Scientist: The target is a bacterial SprT-like family protein: MTKWERVIGVEVAGMYVRRMKTRWGSCNSNAKTIRLNTDLAKKPPECLEYIMVHEMVHILEPTHNERFQNWMHQFMPDWPHRRQLLNRLPVRHEDWEY

The starting nanobody, numbered sequentially along its chain, is: QVQLVESGGGLVQAGGTLKLSCAASGSISRFNVMAWYRQAPGKQRELVASIYISDRTEYADSVKGRFTISKDNAENTLYLRMNSLKPEDTAVYYCKAEFYRGYVDEDYWGQGTQVTVSS

In silico complex, binder last:
């Protein structure tokens, strides 16, 4: 599995790439599975990594609360920059929650 | 810099129990992984058990069901409770802590504590 499983301390049971209409990724916290949008291939690699880590952290914390943000800051301190990059490039759906 | 100091080793009869401690000089709550390794004479150092920042645990097959890794963030101490000890468990046991921040990887090792299991 990825280096990120060791960093975050989770085991990902499955990771899938799917065309998605409303989000960059999703996590089923109970099943420990992650889906990533095929459109991430159109973005710089840092954006794919950010979404992957974001969804992996949802295994630990399903909601976007202060605890989630603290873990993102510890695991990927430049996550706000990567989020900006993701939202700036050519197509974006400005209402996606990231 | 974090220092790790193991204690609790010693001589014990087969079938006995020991509890190892690893005291850290600073907070352990930030470590992504803490682990116990062991090295018997003439052998390579091997992983015994890990505990992750998420509290997920892993064990080597040779110790599953007999050993329990745990930590106490308030006491900054990692533990290994070893039950049903066998002569094959004789080794120097080492505490390890791993910290990841961005792209910086830091590993810390203790000096080890001897465990000797007599038949």
């Amino acid at each position: 599995m990825t280096k990120w499983e060791r960093v975050i301390g989770v085991e990902v049971a499955g990771m899938y790439v799917r065309r998605m209409k409303t989000r960059w990724g999703s996590c089923n916290s109970n099943a420990k599975t992650i889906r990533l949008n095929t459109d991430l291939a159109k973005k710089p690699p840092e954006c794919l990594e950010y979404i992957m880590v974001h969804e992996m952290v949802h295994i630990l914390e399903p909601t976007h609360n202060e605890r989630f943000q603290n873990w993102m800051h510890q695991f990927m301190p430049d996550w706000p920059h990567r989020r900006q990059l993701l939202n700036r490039l050519p197509v974006r759906h400005e209402d996606w929650e990231y | 810099q974090v220092q790790l100091v193991e204690s609790g080793g010693g001589l014990v009869q087969a079938g006995g129990t020991l509890k190892l401690s690893c005291a850290a000089s600073g907070s352990i709550s930030r470590f992504n992984v803490m682990a116990w390794y062991r090295q018997a004479p003439g052998k390579q150092r091997e992983l015994v058990a890990s505990i992750y920042i998420s509290d997920r645990t892993e064990y080597a097959d040779s110790v599953k069901g007999r050993f329990t890794i745990s930590k106490d963030n308030a006491e900054n101490t990692l533990y290994l409770r070893m039950n049903s000890l066998k002569p094959e468990d004789t080794a120097v046991y080492y505490c390890k802590a791993e910290f990841y921040r961005g792209y910086v990887d830091e590993d810390y090792w203790g000096q080890g504590t001897q465990v000797t299991v007599s038949s």

All structures and binding outcomes here are computed, with no binder made or measured.

What happens with V33I, S54W and Y100Q? Binder V33 rests on target R6, S54 hydrogen-bonds to target G9's backbone, and Y100 lies against target V7.

Colleague: This variant is a far poorer predicted binder, with no reliable pose. Tryptophan may be too bulky beside target G9, but any of the mutations could be responsible.

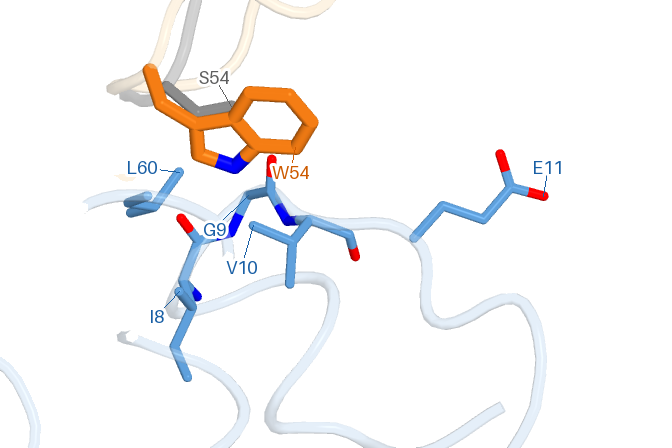
S54W overlaid on the earlier pose near target G9 and L60, with the old side chain gray, the new orange and target residues blue. Dashes in these pictures mark polar contacts in a single prediction; some don't hold up in repeat predictions, and the text doesn't count them.

Scientist: And R30S with R101N? Binder R30's backbone hydrogen-bonds to target Q74, which R101 only grazes.

Colleague: The pair outperforms the start in silico and becomes the incumbent. S30 keeps the backbone bond, N101 brushes target P77, and binder Y100 gains contact with target W4 and K3, hydrogen-bonding to the latter. Shedding the long, charged arginines may let CDR3 settle closer.

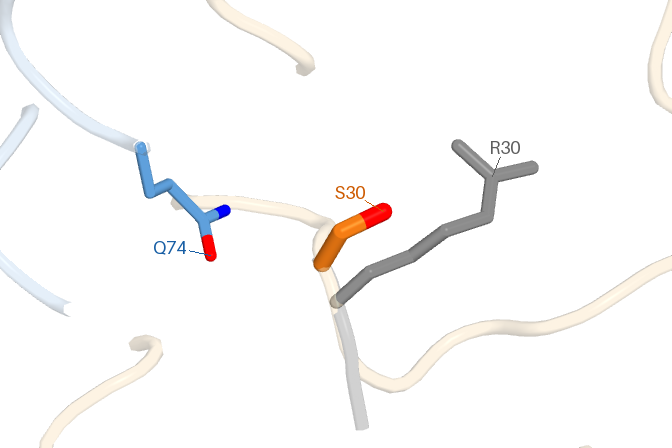
R30S beside target Q74.

Scientist: What about Y100L, G102A and Y103S in CDR3? Y100 contacts target K3, W4 and V7, while G102 skims target F75 and P77, and Y103 skims target D78.

Colleague: This is a better predicted binder, so these mutations join the incumbent. L100 sits against target R6 and V7. A102 nestles against target W4 and M76, its backbone hydrogen-bonding to target K3 and the backbone of F75. Binder N101 now lies on target F75 and P77, while S103 has no lasting contact. Alanine may steady the loop while adding a nonpolar contact, though its effect isn't isolated.

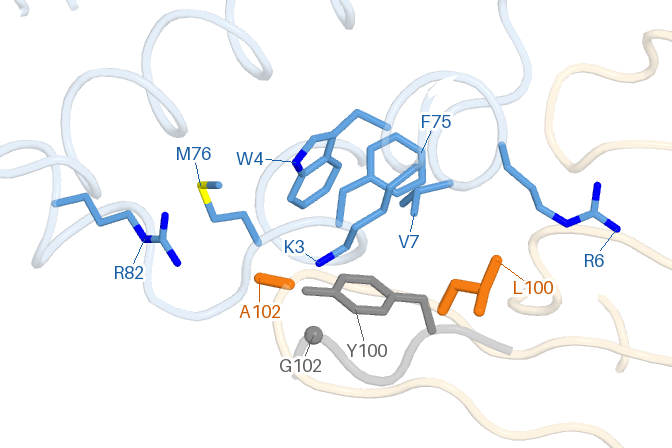
Y100L and G102A among target K3, W4, R6, V7, F75 and M76.

Scientist: How do I53L and L100Y fare? I53 in CDR2 meets target W71 and F75, and L100 meets target R6 and V7.

Colleague: They underperform the incumbent badly in silico, leaving no dependable pose. Earlier designs accommodate Y100, so perhaps the aromatic patch needs isoleucine's branching, or tyrosine no longer suits the altered CDR3.

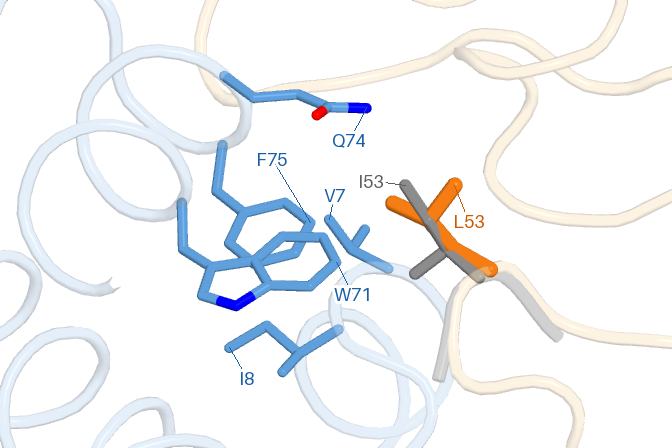
I53L near target W71 and F75.

Scientist: Take Y52H, F99Y and A102E. Y52 covers target R6 and G9, F99 has no regular partner, and A102 adjoins target W4 and M76.

Colleague: Predicted binding is much worse, and the placement is uncertain. Glutamate may be a poor fit where a methyl group meets nonpolar side chains.

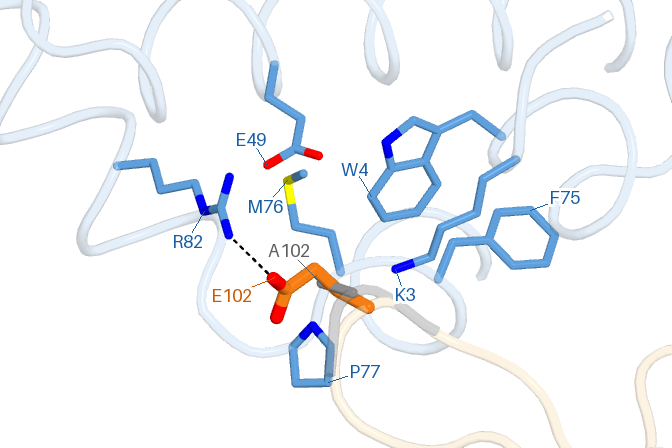
A102E near target K3, W4 and M76.

Scientist: What of N32D and S54G? The original side chains hydrogen-bond to the target backbone, N32 at V7 and S54 at G9.

Colleague: The variant is a much poorer predicted binder, without a trustworthy pose. Both mutations remove a side-chain hydrogen-bond donor, which plausibly loosens the hold on that backbone.

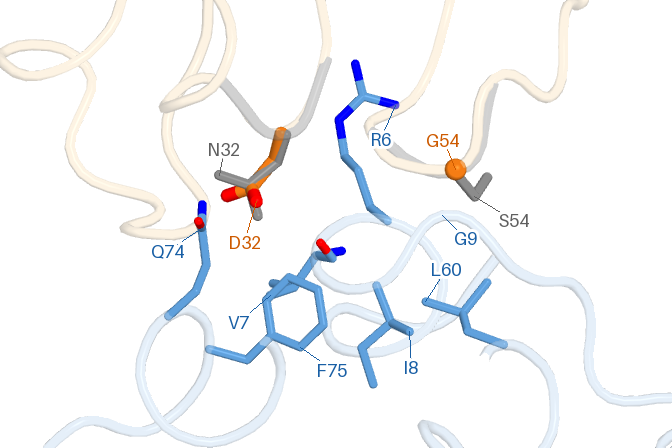
N32D and S54G overlaid on the earlier pose near target V7 and G9.

Scientist: And Y52H, S54Y and L100P? Y52 and S54 both touch target G9, while Y52 and L100 share target R6.

Colleague: They are predicted to bind far worse. No clear pose emerges, but proline could distort CDR3, and the other mutations could disturb CDR2's fit.

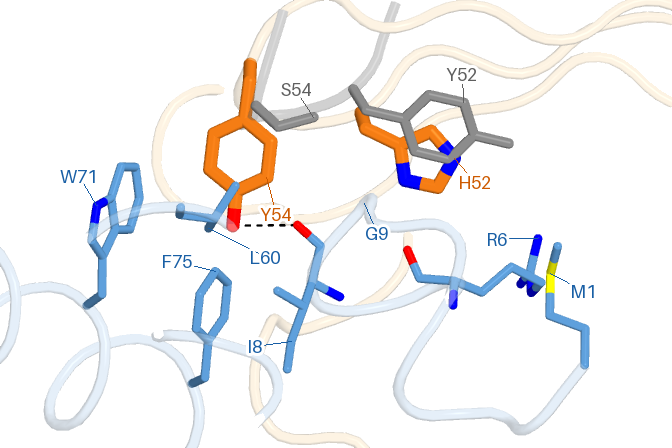
S54Y and Y52H near target R6, G9 and L60.

Scientist: Consider N32Y, V33L and R56H. N32 bonds to target V7's backbone, V33 touches target R6, and R56 forms a salt bridge with target E11.

Colleague: This set underperforms by a wide margin in silico and cannot be placed reliably. Histidine is shorter than arginine and mostly neutral, so it probably gives up the bridge, while tyrosine may crowd CDR1.

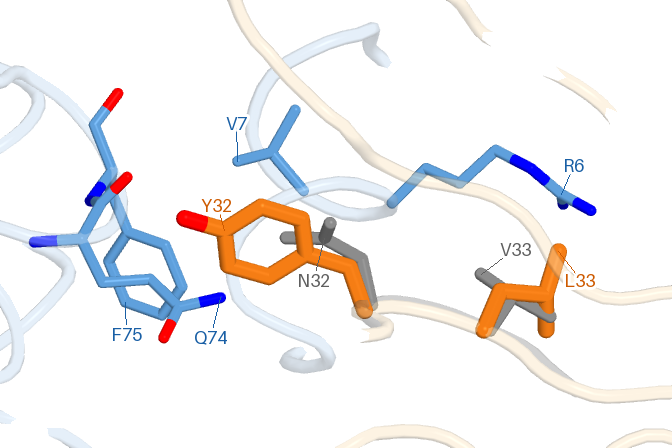
N32Y and V33L overlaid on the earlier pose near target R6 and V7.

Scientist: What do S54N and N101T do? S54 bonds to target G9, and N101 rests on target F75 and P77.

Colleague: They make a far poorer predicted binder. N54 keeps the bond and also reaches target L60, but T101 only grazes target K3, W4, Q74 and F75. Lost packing at binder position 101 looks the likelier cause.

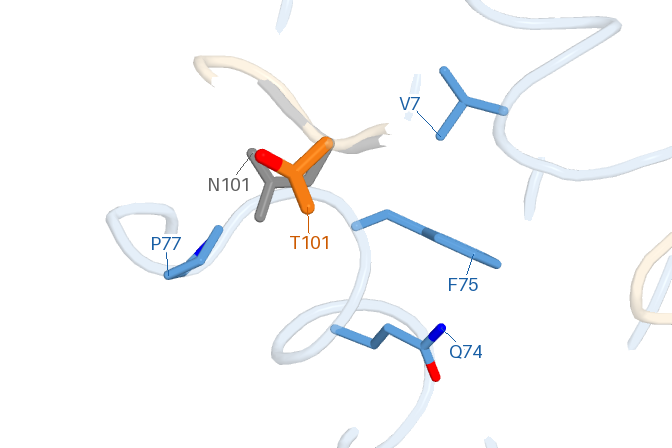
N101T near target Q74, F75 and P77.

Scientist: How about S30E and Y52I? S30's backbone bonds to target Q74, and Y52 lies across target R6 and G9.

Colleague: The pair is predicted to bind much worse, with no settled pose. A flat aromatic ring can lie along an arginine, which branched isoleucine may imitate poorly.

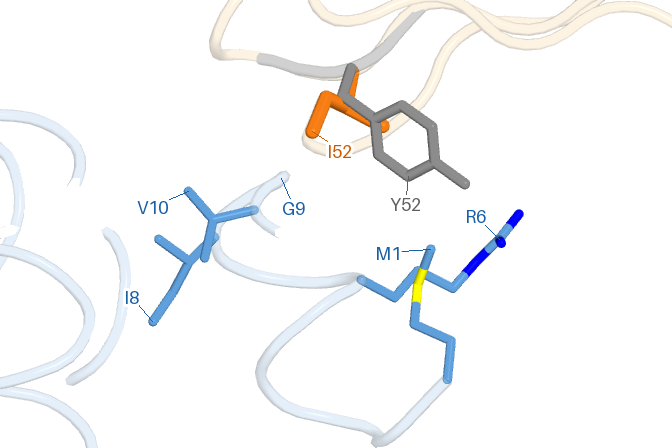
Y52I overlaid on the earlier pose near target R6 and G9.

Scientist: And V33L, Y52F and F99T? V33 and Y52 both touch target R6, while F99 lacks a persistent contact.

Colleague: In silico, this variant underperforms heavily. F52 retains target R6 and G9, T99 stays unengaged, and L33 nearly loses R6. Binder N101 gains a hydrogen bond to target Q74's backbone, but binder K96 comes near target R6. Looser packing and repulsion between these positive charges may outweigh that gain.

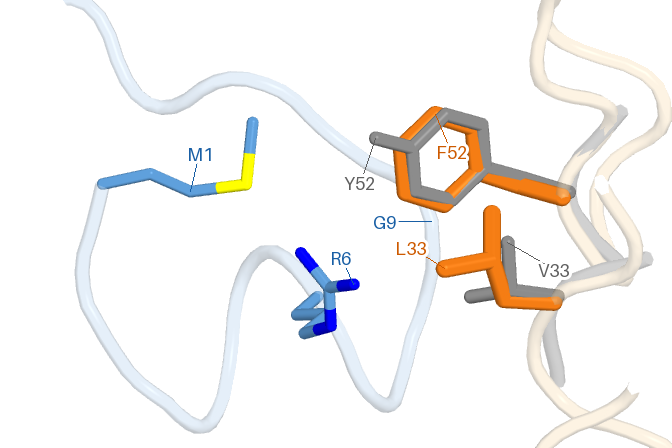
Y52F and V33L near target R6 and G9.

Scientist: What comes of Y52H, F99L and N101Q? Y52 contacts target R6 and G9, F99 nothing consistently, and N101 target F75 and P77.

Colleague: A far poorer predicted binder results, its pose unresolved. Every variant with Y52H fares badly, hinting that the smaller, more polar ring suits this spot less, though it never appears alone.

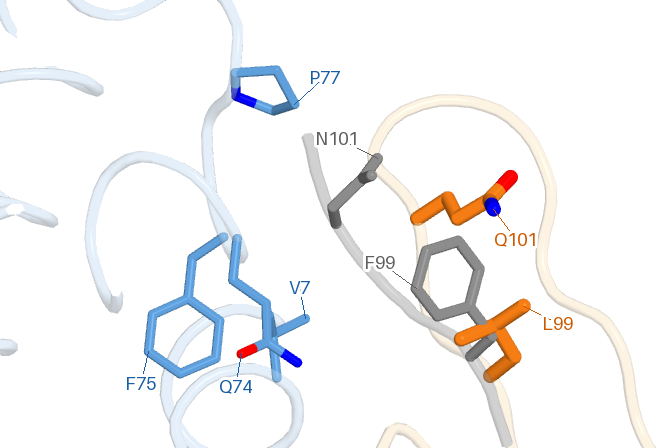
N101Q and F99L with target V7, F75 and P77.

Scientist: Suppose the mutations are R56Q and L100P. R56 pairs with target E11, and L100 leans on target R6 and V7.

Colleague: Modelled binding is far worse, and no convincing pose appears. Glutamine lacks the charge for a salt bridge, and proline again may bend CDR3 away from the target helix.

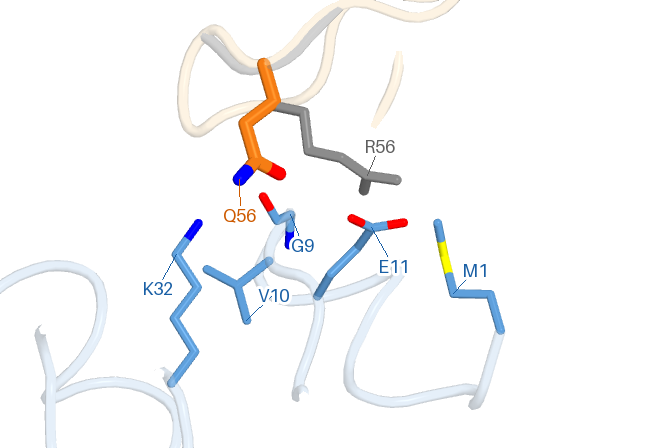
R56Q overlaid on the earlier pose near target E11.

Scientist: What about V33I and S54D? V33 abuts target R6, and S54 bonds to target G9's backbone.

Colleague: They greatly underperform in silico, with no firm placement. Charged aspartate cannot donate a hydrogen bond as serine does, and even a slightly larger residue at position 33 may fit poorly against target R6.

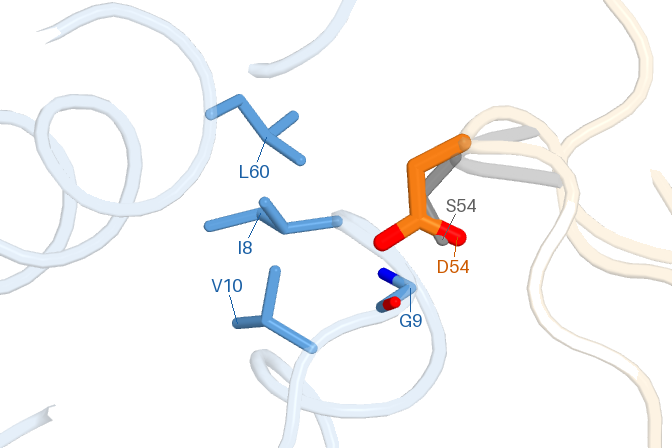
S54D overlaid on the earlier pose near target G9 and L60.

Scientist: And S30Y with Y52R? S30 meets target Q74 through its backbone, and Y52 flanks target R6 and G9.

Colleague: This variant is predicted to bind far worse. The pose is too uncertain to show why, though an arginine beside target R6 could be repelled.

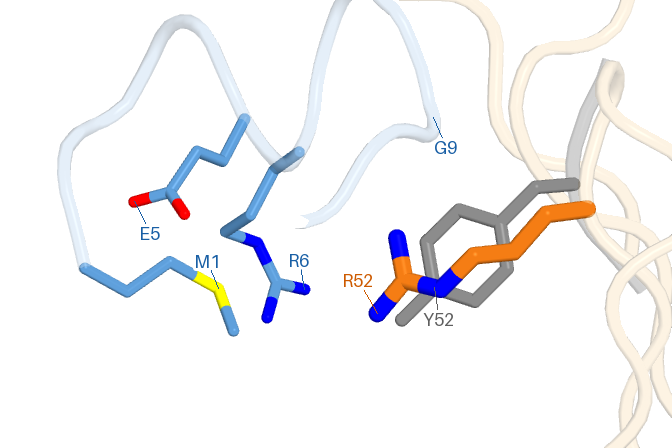
Y52R near target E5, R6 and G9.

Scientist: Where do R56L and A102S lead? R56 makes the salt bridge to target E11, and A102 tucks against target W4 and M76.

Colleague: They underperform sharply in silico, and no definite pose remains. Leucine cannot pair with glutamate's charge, and serine's hydroxyl may be unwelcome on that nonpolar patch.

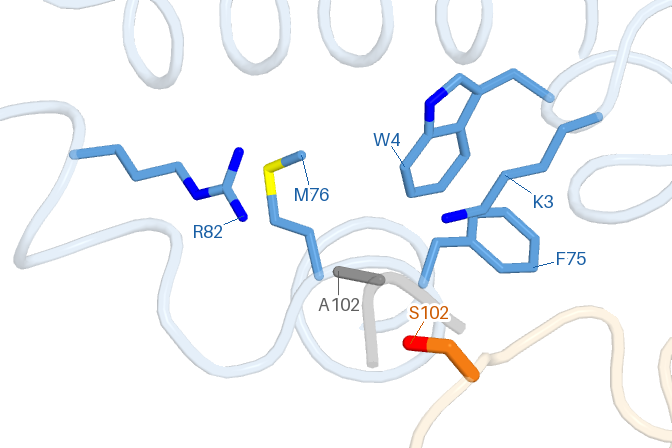
A102S overlaid on the earlier pose near target W4 and M76.

Scientist: How do S30N and Y52D compare? S30's backbone holds target Q74, and Y52 rests against target R6 and G9.

Colleague: They give a much poorer predicted binder than the incumbent, also without a credible pose. Aspartate could in principle attract target R6, so the result suggests that binder position 52 needs the ring's packing surface more than a charge.

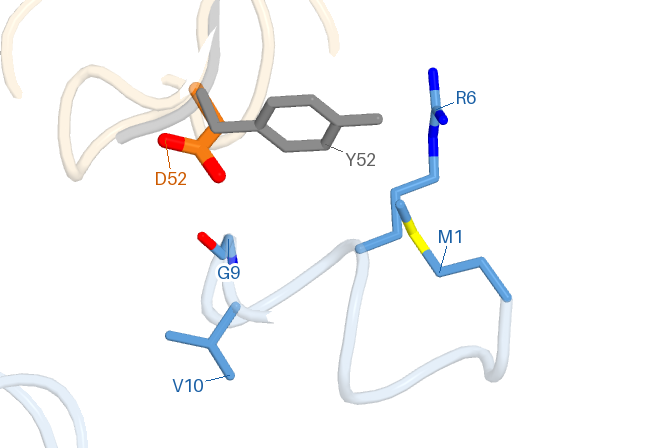
Y52D overlaid on the earlier pose near target R6 and G9.

Scientist: And S30Q, S54M and A102D? S30 bonds to target Q74 and S54 to target G9, while A102 touches target W4 and M76 and bonds through its backbone to target K3 and F75.

Colleague: The variant is predicted to bind worse. Q30 keeps its backbone bond, while M54 trades target G9 for contact with L60 and W71. D102 retains target W4, M76 and F75 but loses the bond to K3. It gains a hydrogen bond to target D78's backbone, yet sits near that residue's negative charge. The lost bonds and this repulsion probably outweigh the new contacts.

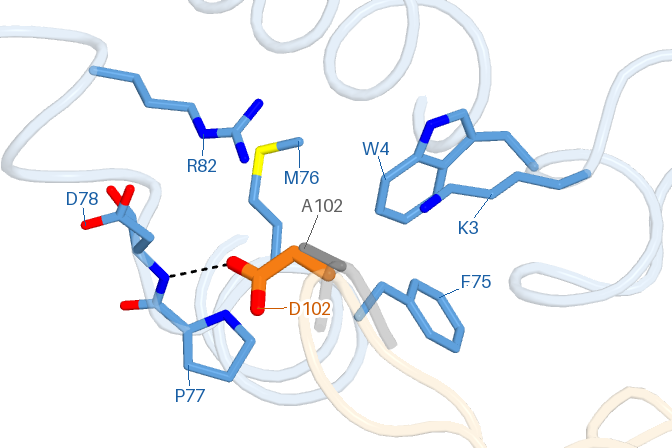
A102D among target K3, W4, F75, M76 and D78.

Scientist: Which design comes out best overall?

Colleague: The incumbent carrying R30S, Y100L, R101N, G102A and Y103S. It is a far better predicted binder than the start, with moderate confidence in its modelled interface. Its sequence is: QVQLVESGGGLVQAGGTLKLSCAASGSISSFNVMAWYRQAPGKQRELVASIYISDRTEYADSVKGRFTISKDNAENTLYLRMNSLKPEDTAVYYCKAEFLNASVDEDYWGQGTQVTVSS

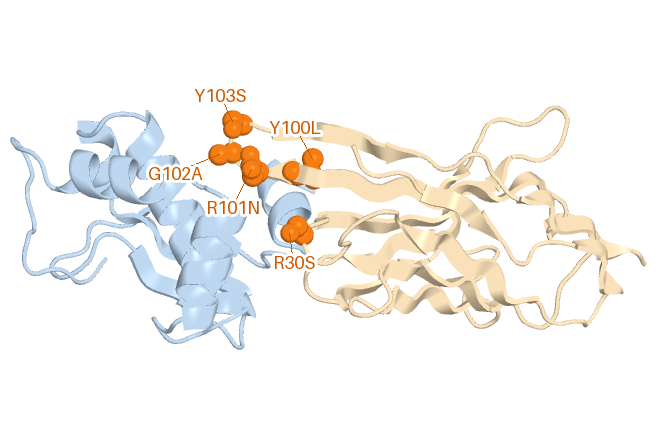
The whole final complex, with the target pale blue, the binder pale orange and the side chains that differ from the start as orange spheres.

Scientist: So what does this target want from a binder?

Colleague: Since the mutations come in groups, each position's preference is an inference. In CDR3, the predictions favor compact side chains: L100 against target R6 and V7, N101 on target F75 and P77, and a small, nonpolar A102 against target W4 and M76, close enough for backbone hydrogen bonds. Target R6 is also surrounded by binder V33, the aromatic ring of Y52 and a salt bridge from E98, while binder R56 supplies the positive charge for target E11.

The predictions also favor small hydrogen-bond donors, N32 and S54, facing the target backbone at V7 and G9, and nonpolar I53 on target W71 and F75. Binder position 30 meets target Q74 through its backbone, so serine suffices. They argue against extra bulk at binder positions 32, 33 and 54, replacing the tyrosine at 52, losing the charge at 56, proline at 100, and polar or acidic side chains at 102.